# Reading a nanobody interface on a Streptomyces ANTAR domain protein

Trp35 is the residue that stands out at this site: a large aromatic side chain on a helix of the target, an ANTAR domain-containing protein from Streptomyces. Non-polar target residues share the patch, including Val30, Leu81, Pro82, Leu85 and Ala86. So do two charged ones, Glu78 (negative) and Arg89 (positive), and a loop running from Asn70 to Leu73.

The binder was a nanobody, numbered here sequentially along the chain. No binding effect described below was measured; the structures and the outcomes are all computed, and whether any of these designs really binds is unknown.

Target sequence: MPTGEQLLAETEQLKKALERRPIVDMARGVLMAAWSCTAEEGWQILVHVSQHSNTKVHEVAKALIATTQNEPLPAHIEEHLPAALARWRASRDE

Starting nanobody: QVQLVETGGGLVQPGGSLRLSCTASGFDSSIVTMTWYRQAPGKQRELVAVIYILGGNTNYTDSVRGRFTISRDNTKNMVYLQMNSLKPEDTAVYYCNVNKGNSWGQGTQVTVSS

Predicted structure:
């Protein structure tokens, strides 16, 4: 049985996840529109960029969404996107 | 294997216009940015213009802003540079590039002189 303290910690984690999921889902949509990937493939592209740019997935997602508002991608994110797209394309050819 | 072919250069008088074209082959859907650079005799290659696939945003070096327009054909891997109000200072070999990569074409010579 979780303690009251453990339940409070789990609730805070759930609140953060609920707040971040719409942002990640919107960023997946931006990728789908730009490169015609699936939503799952968009997730994989996000994760690759996050890992190689050393930037949290949530922050990468926010930067992608901001491009729809005429804000360019930060350089440290943009430089990893070609490799992520190339890896996604290569995995589809198998 | 990316291959880049630049065309559209030539000799033009000051105040004239040229339209450069670049065809990128060996790509499929991995293009993120397309850029134009130029290199004048005795100088370093410099960025001129960039277009981003995400959002379609563009940016320009200050010396060409308002005179040059970068654009692309969404149905092909082609990028263009419309150059208006050309000045002798714009004389250079112009190169296109994809994803700020290390693959370069032959370039196209633009010469602006009276």
């Amino acid at each position: 049985m979780p303690t009251g303290e453990q339940l409070l910690a789990e609730t805070e984690q759930l609140k953060k996840a609920l707040e971040r999921r719409p942002i990640v889902d919107m960023a997946r949509g931006v990728l789908m529109a730009a490169w015609s990937c699936t939503a799952e493939e968009g997730w994989q592209i996000l994760v690759h960029v996050s890992q190689h740019s050393n930037t949290k997935v949530h922050e990468v997602a926010k930067a992608l969404i901001a491009t729809t508002q005429n804000e360019p991608l930060p350089a440290h994110i943009e430089e990893h996107l070609p490799a992520a797209l190339a890896r996604w394309r290569a995995s589809r050819d198998e | 294997q990316v291959q880049l072919v630049e065309t559209g250069g030539g000799l033009v008088q000051p105040g004239g216009s040229l339209r450069l074209s670049c065809t990128a082959s060996g790509f499929d859907s991995s293009i993120v940015t397309m850029t134009w650079y130029r290199q004048a005799p005795g100088k370093q290659r410099e960025l001129v213009a960039v277009i981003y696939i995400l959002g379609g945003n563009t940016n320009y070096t200050d010396s060409v802003r308002g005179r040059f327009t970068i654009s692309r054909d969404n149905t092909k891997n082609m990028v263009y540079l419309q150059m208006n109000s050309l000045k002798p200072e714009d004389t250079a070999v112009y190169y296109c590039n994809v994803n700020k990569g290390n693959s370069w074409g032959q370039g196209t010579q633009v010469t602006v002189s009276s």

In the starting model, CDR1 residues Ser29 to Val32 lay along Arg89, Ala86, Leu85, Pro82, Leu81 and Trp35. In CDR2, Ile53 and Leu54 covered Trp35, and Asn57 touched Asn70. In CDR3, Asn99 met Pro82 and Lys100 formed a salt bridge with Glu78.

## The middle of CDR1

The first variant, p.Ser30Trp/p.Ile31Leu, ranked far worse than the starting design, which was kept. Ser30 had rested against the target's Leu85 and Ala86, while the backbone of Ile31 hydrogen-bonded to Trp35. The model gave no reliable placement for the new pair. Tryptophan is much bigger than serine, so crowding at position 30 is a plausible cause, though the two mutations were not separated.

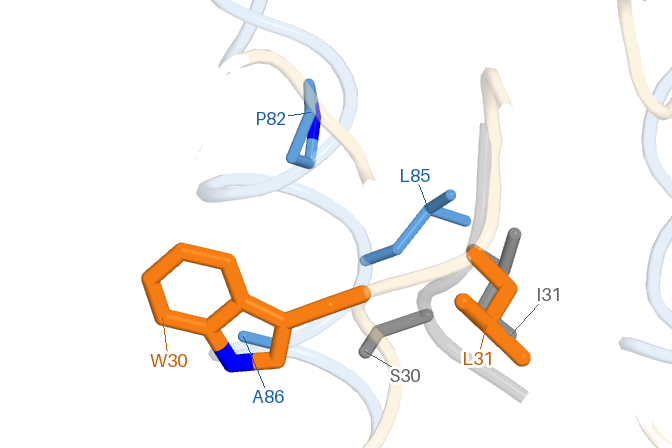
p.Ser30Trp/p.Ile31Leu laid onto the earlier design's pose, with the old side chains in gray, the new ones in orange and target residues Pro82, Leu85 and Ala86 in blue. The close-ups each come from a single predicted structure, whose polar contacts are dashed; the text goes by what most predictions agree on, which may be fewer bonds.

Next came p.Ser29Val/p.Ser30Gln, strongly disfavored by the calculation and not carried forward. Ser29 had hydrogen-bonded to Arg89, and Ser30 had its contacts with Leu85 and Ala86. Neither replacement could be placed with confidence. Glutamine is longer than serine and still polar, which may suit those two non-polar neighbors poorly, but Val29 could equally have done the harm.

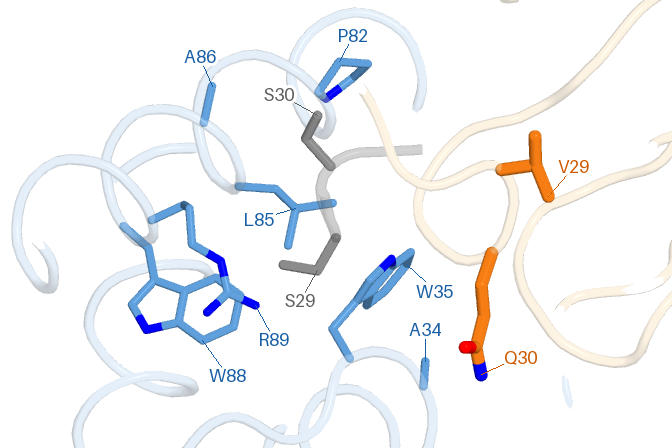
p.Ser29Val/p.Ser30Gln laid onto the earlier design's pose, near target residues Trp35, Leu85, Ala86 and Arg89.

## CDR2 over Trp35 and Thr67, with CDR1 alongside

With p.Gly55Thr, predicted affinity was far lower, and the starting design remained the best design so far. Gly55, in CDR2, had only a marginal contact with the target's Thr67, and the variant's pose was not trustworthy. Since glycine has no side chain, the likeliest problem is the added bulk.

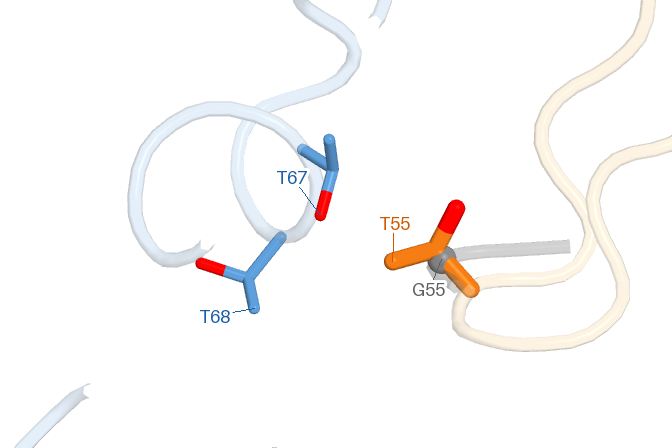
p.Gly55Thr in CDR2, near target residues Thr67 and Thr68.

The variant p.Leu54Trp ranked worse and was dropped. Leu54 had been wedged among Trp35, Thr67 and Leu73 of the target, and the model lost confidence in how tryptophan would sit there. The larger ring system was probably too big for a space that leucine filled.

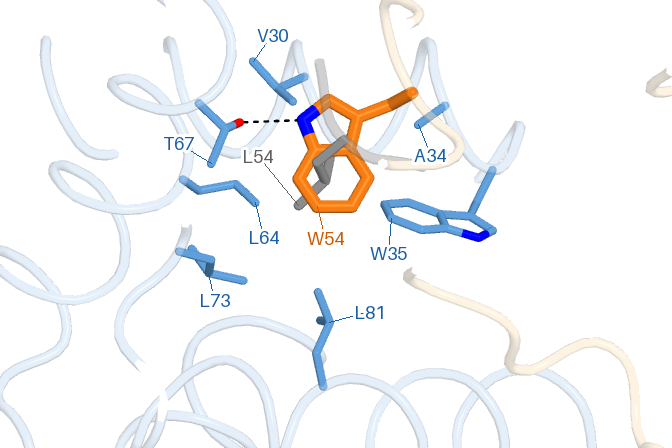
p.Leu54Trp in CDR2, near target residues Val30, Trp35, Thr67 and Leu73.

Back in CDR1, p.Ser30Asp/p.Ile31Ser was disfavored by the calculation, leaving the starting design in place. The earlier contacts were those of Ser30 with Leu85 and Ala86, and the backbone hydrogen bond from Ile31 to Trp35. No dependable pose replaced them. Swapping isoleucine for small, polar serine may have weakened the fit to a largely non-polar surface; the pair does not show what Asp30 does by itself.

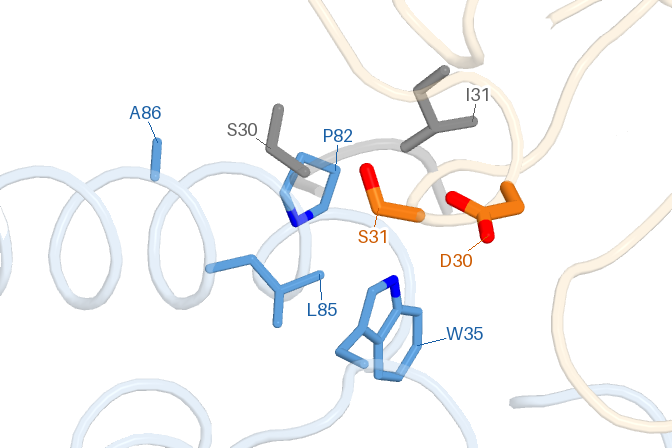
p.Ser30Asp/p.Ile31Ser laid onto the earlier design's pose, near target residues Trp35, Pro82, Leu85 and Ala86.

For p.Leu54Phe, predicted affinity was much lower, so Leu54 stayed. This was the same CDR2 side chain that touched Trp35, Thr67 and Leu73, and again its replacement had no settled position. Phenylalanine is also bulkier than leucine, which may be the shared difficulty. The contacts do not explain why it fell further than tryptophan.

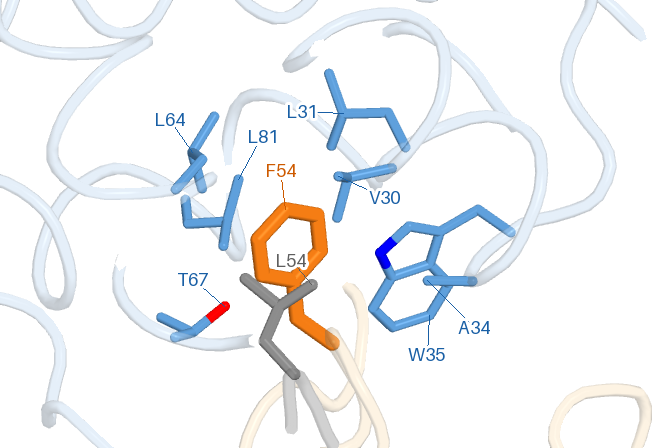
p.Leu54Phe in CDR2, near target residues Val30, Trp35, Leu64 and Thr67.

## CDR1 and CDR2 changed together

The variant p.Ser29Gly/p.Ile53Leu ranked worse and was not kept. It removed the Ser29 side chain that hydrogen-bonded to Arg89 and altered Ile53, which lay against Trp35. The resulting pose was uncertain. Leucine is as large as isoleucine but branches differently, so it may have met Trp35 less well; the test cannot divide the blame.

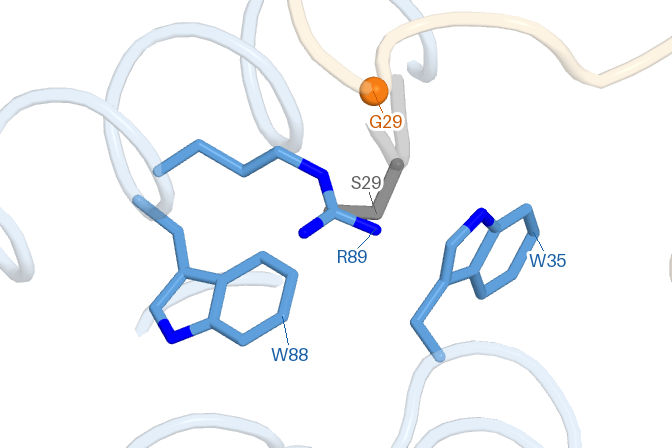
The p.Ser29Gly part of the variant, near target residues Trp35, Trp88 and Arg89.

With p.Ser29Gly/p.Tyr52Arg, the calculation favored the change, and this became the best design so far. Gly29 kept only a faint contact with Arg89. Tyr52, in CDR2, had made no lasting contact, whereas Arg52 reached Pro72 and formed a salt bridge with Glu78. Lys100 gave up its own salt bridge with Glu78, and Asn57 moved from Asn70 to Pro72. The attraction between positive arginine and negative glutamate probably helped, although glycine's share is unknown.

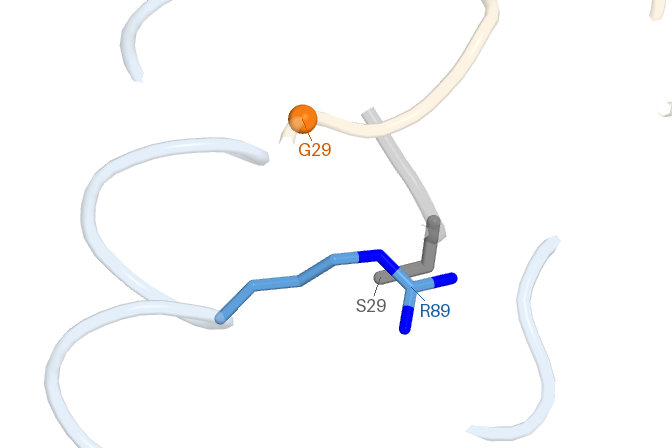
The p.Ser29Gly part of the variant, with the old binder laid onto the new pose, near target residue Arg89.

The variant p.Asn57Ile, built on that design, ranked better and was carried forward. Asn57 had touched only Pro72; Ile57 spread over Thr67, Asn70, Glu71 and Pro72. The backbone of Asp28 also gained a hydrogen bond to Arg89, while Arg52 lost its packing against Glu78. Isoleucine's larger non-polar surface probably accounts for the broader contact, and here a single mutation carried the gain.

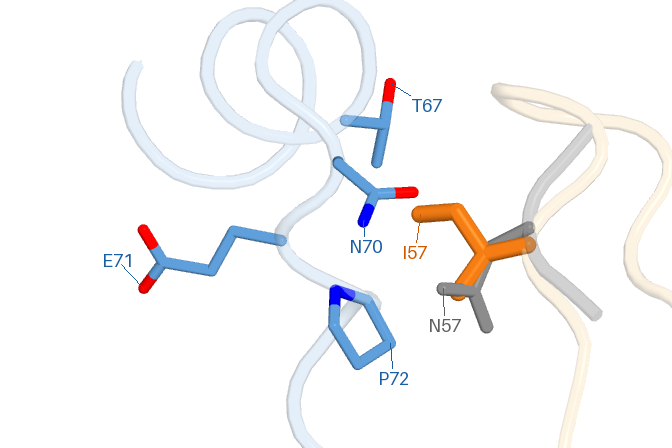
p.Asn57Ile in CDR2, near target residues Thr67, Asn70, Glu71 and Pro72.

## CDR1 and its neighbors

Then p.Val32Pro/p.Thr33Ser was strongly disfavored and went no further. Val32 had covered Leu81 and Pro82, and Thr33 had come close to Glu78 without much contact. The model could not settle on a pose for the pair, and the contacts do not reveal which mutation was responsible.

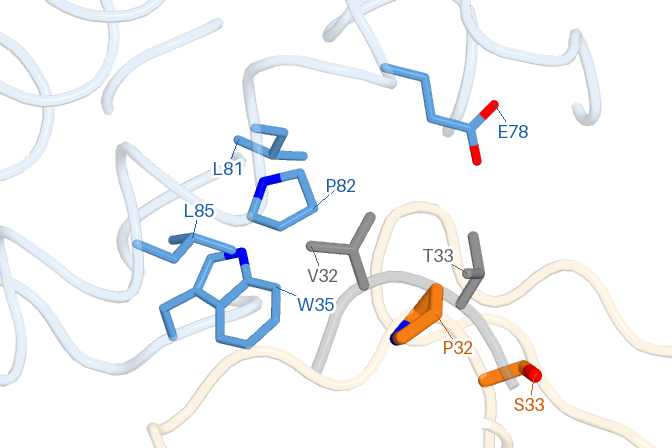
p.Val32Pro/p.Thr33Ser in CDR1, near target residues Trp35, Glu78, Leu81 and Pro82.

The variant p.Ile31Thr/p.Ile53Leu came out with far lower predicted affinity, and the best design so far was unchanged. Both isoleucines had met Trp35, residue 31 through its backbone and residue 53 through its side chain. Neither new side chain was placed reliably. Threonine is smaller and more polar than isoleucine, a possible handicap here, but Leu53 changed at the same time.

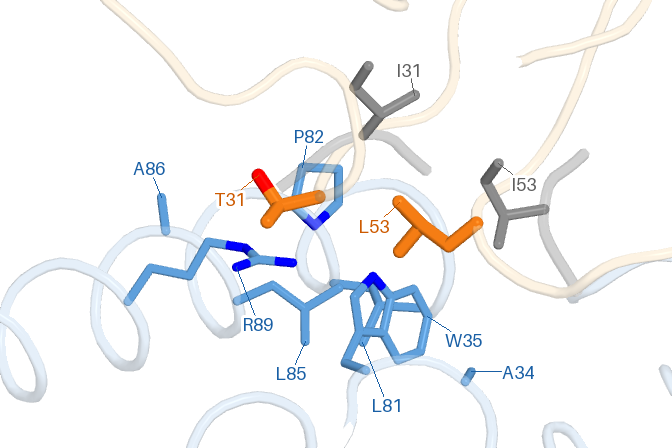
p.Ile31Thr/p.Ile53Leu, near target residues Trp35, Leu81, Leu85 and Ala86.

Joining CDR1 to CDR3, p.Ser30Asp/p.Asn99Lys ranked far worse and was rejected. Ser30 still lay on Leu85 and Ala86, and Asn99 on Pro82, before the predicted pose became unclear. Long, charged lysine may be a poor match for non-polar Pro82, though Asp30 arrived with it.

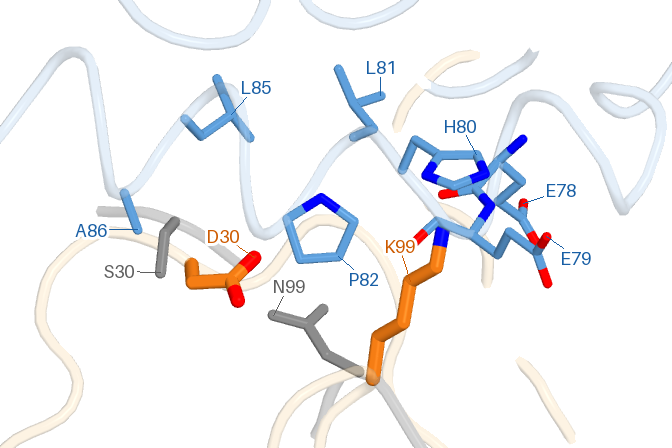
p.Ser30Asp/p.Asn99Lys laid onto the earlier design's pose, near target residues Glu78, Pro82, Leu85 and Ala86.

For p.Asp28Glu/p.Ser30Asp, predicted affinity was essentially unchanged, so the existing best design was retained. Glu28 lost the backbone hydrogen bond that Asp28 had made to Arg89. Asp30, however, formed a salt bridge with Arg89 and touched Trp35 and Leu85. The gain of one opposite-charge pair may have been offset by the loss at position 28.

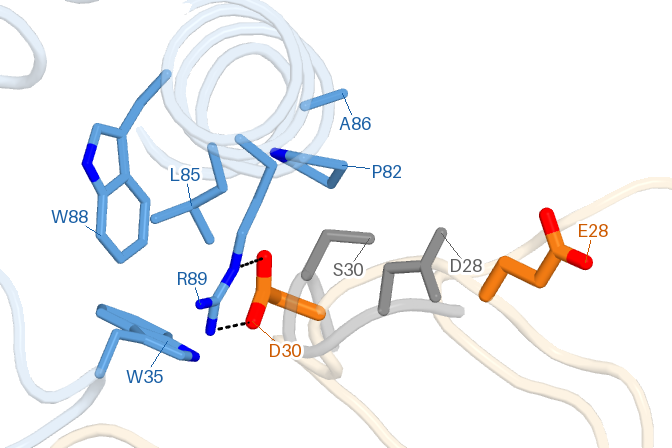
p.Asp28Glu/p.Ser30Asp in CDR1, near target residues Trp35, Leu85, Ala86 and Arg89.

## The Asn70 to Pro72 loop

The variant p.Gly55Leu/p.Ile57Arg was strongly disfavored and left behind. Gly55 had barely met Thr67, while Ile57 covered Thr67, Asn70, Glu71 and Pro72. No convincing pose emerged. Arginine gives up isoleucine's compact non-polar surface, which may have cost that broad contact, but Leu55 also added bulk.

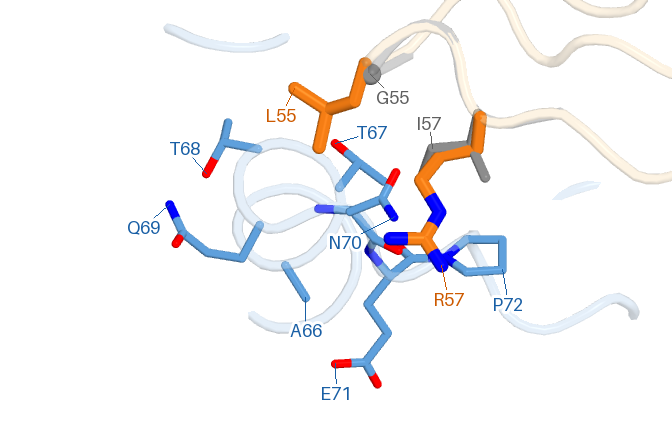
p.Gly55Leu/p.Ile57Arg laid onto the earlier design's pose, near target residues Thr67, Asn70, Glu71 and Pro72.

## CDR1 beside Arg89

With p.Gly29Val/p.Ser30Asp, the variant ranked better and became the best design so far. Val29 made no lasting contact. Asp30 formed a salt bridge with Arg89, and its backbone hydrogen-bonded to Trp35. The pose shifted: Asp28 exchanged its backbone hydrogen bond for a salt bridge with Arg89, Ile31 exchanged its own for packing on Trp35 and Leu85, and Val32 let go of Leu81. Negative charge facing Arg89 is the likely benefit, with valine's part unresolved.

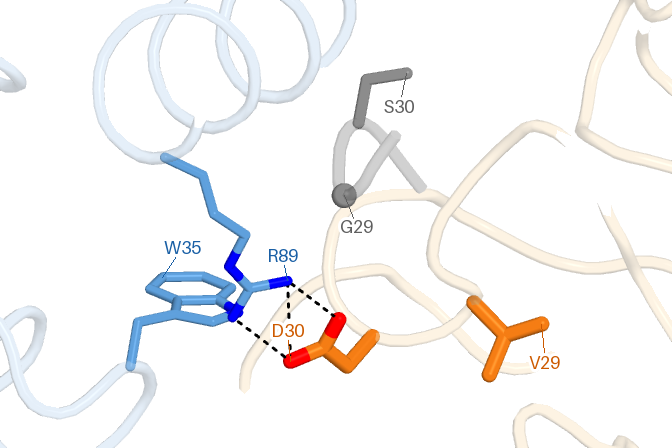
p.Gly29Val/p.Ser30Asp, with the old binder laid onto the new pose, near target residues Trp35 and Arg89.

Finally, p.Ile31Met/p.Asn102Asp had far lower predicted affinity and was not adopted. Ile31 had touched Trp35, Leu85 and Ala86; Met31 met Leu85 and Arg89 instead. Residue 102, in CDR3, made no lasting contact before or after. Methionine's longer, unbranched side chain may cover Trp35 less well, but the contacts alone do not account for so large a drop.

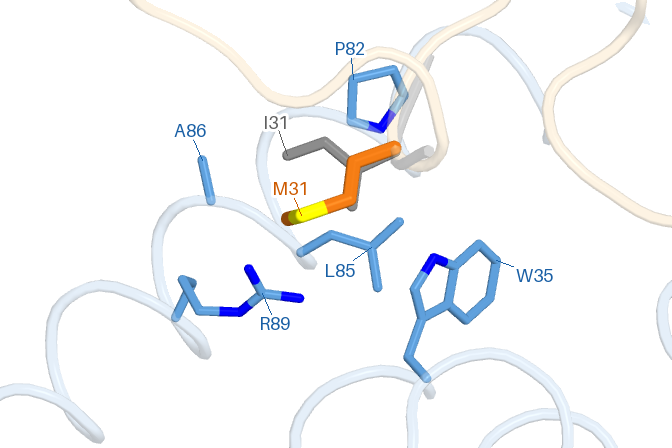
The p.Ile31Met part of the variant, near target residues Trp35, Leu85, Ala86 and Arg89.

The overall best was therefore the design carrying p.Ser29Val/p.Ser30Asp/p.Tyr52Arg/p.Asn57Ile relative to the start. It ranked far better than the starting nanobody, and its predicted interface was confident.

Final nanobody: QVQLVETGGGLVQPGGSLRLSCTASGFDVDIVTMTWYRQAPGKQRELVAVIRILGGITNYTDSVRGRFTISRDNTKNMVYLQMNSLKPEDTAVYYCNVNKGNSWGQGTQVTVSS

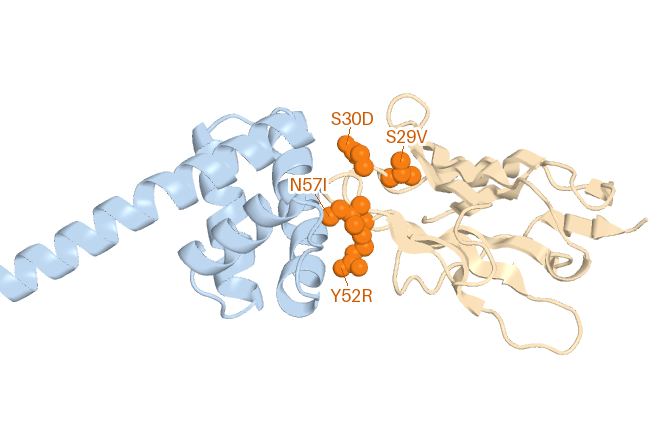
The whole final complex, with the target in pale blue, the binder in pale orange and the side chains that differ from the start as orange spheres.

## What this target wants from a binder

The predictions favored negative charge near Arg89. In the final model both Asp28 and Asp30 paired with it, although Asp30 succeeded only in some company and was never tested alone. Tryptophan and glutamine at position 30 appeared only in failed pairs. Position 29 tolerated glycine or valine in the right context.

Around Trp35, the predictions favored keeping Ile31, Ile53 and Leu54. Leu54 has the firmest support, since both larger aromatics failed there as single mutations. Every replacement of Ile31 and Ile53 ranked worse, but always alongside another change.

Arginine at position 52 suited Glu78 and Pro72, and isoleucine at 57 suited the Asn70 to Pro72 loop; the latter was shown on its own. Gly55 is best left without a side chain: threonine failed alone, and leucine failed in a pair. Val32, Thr33 and Asn99 are also safer unchanged, with less certainty, because each was tested only in combination.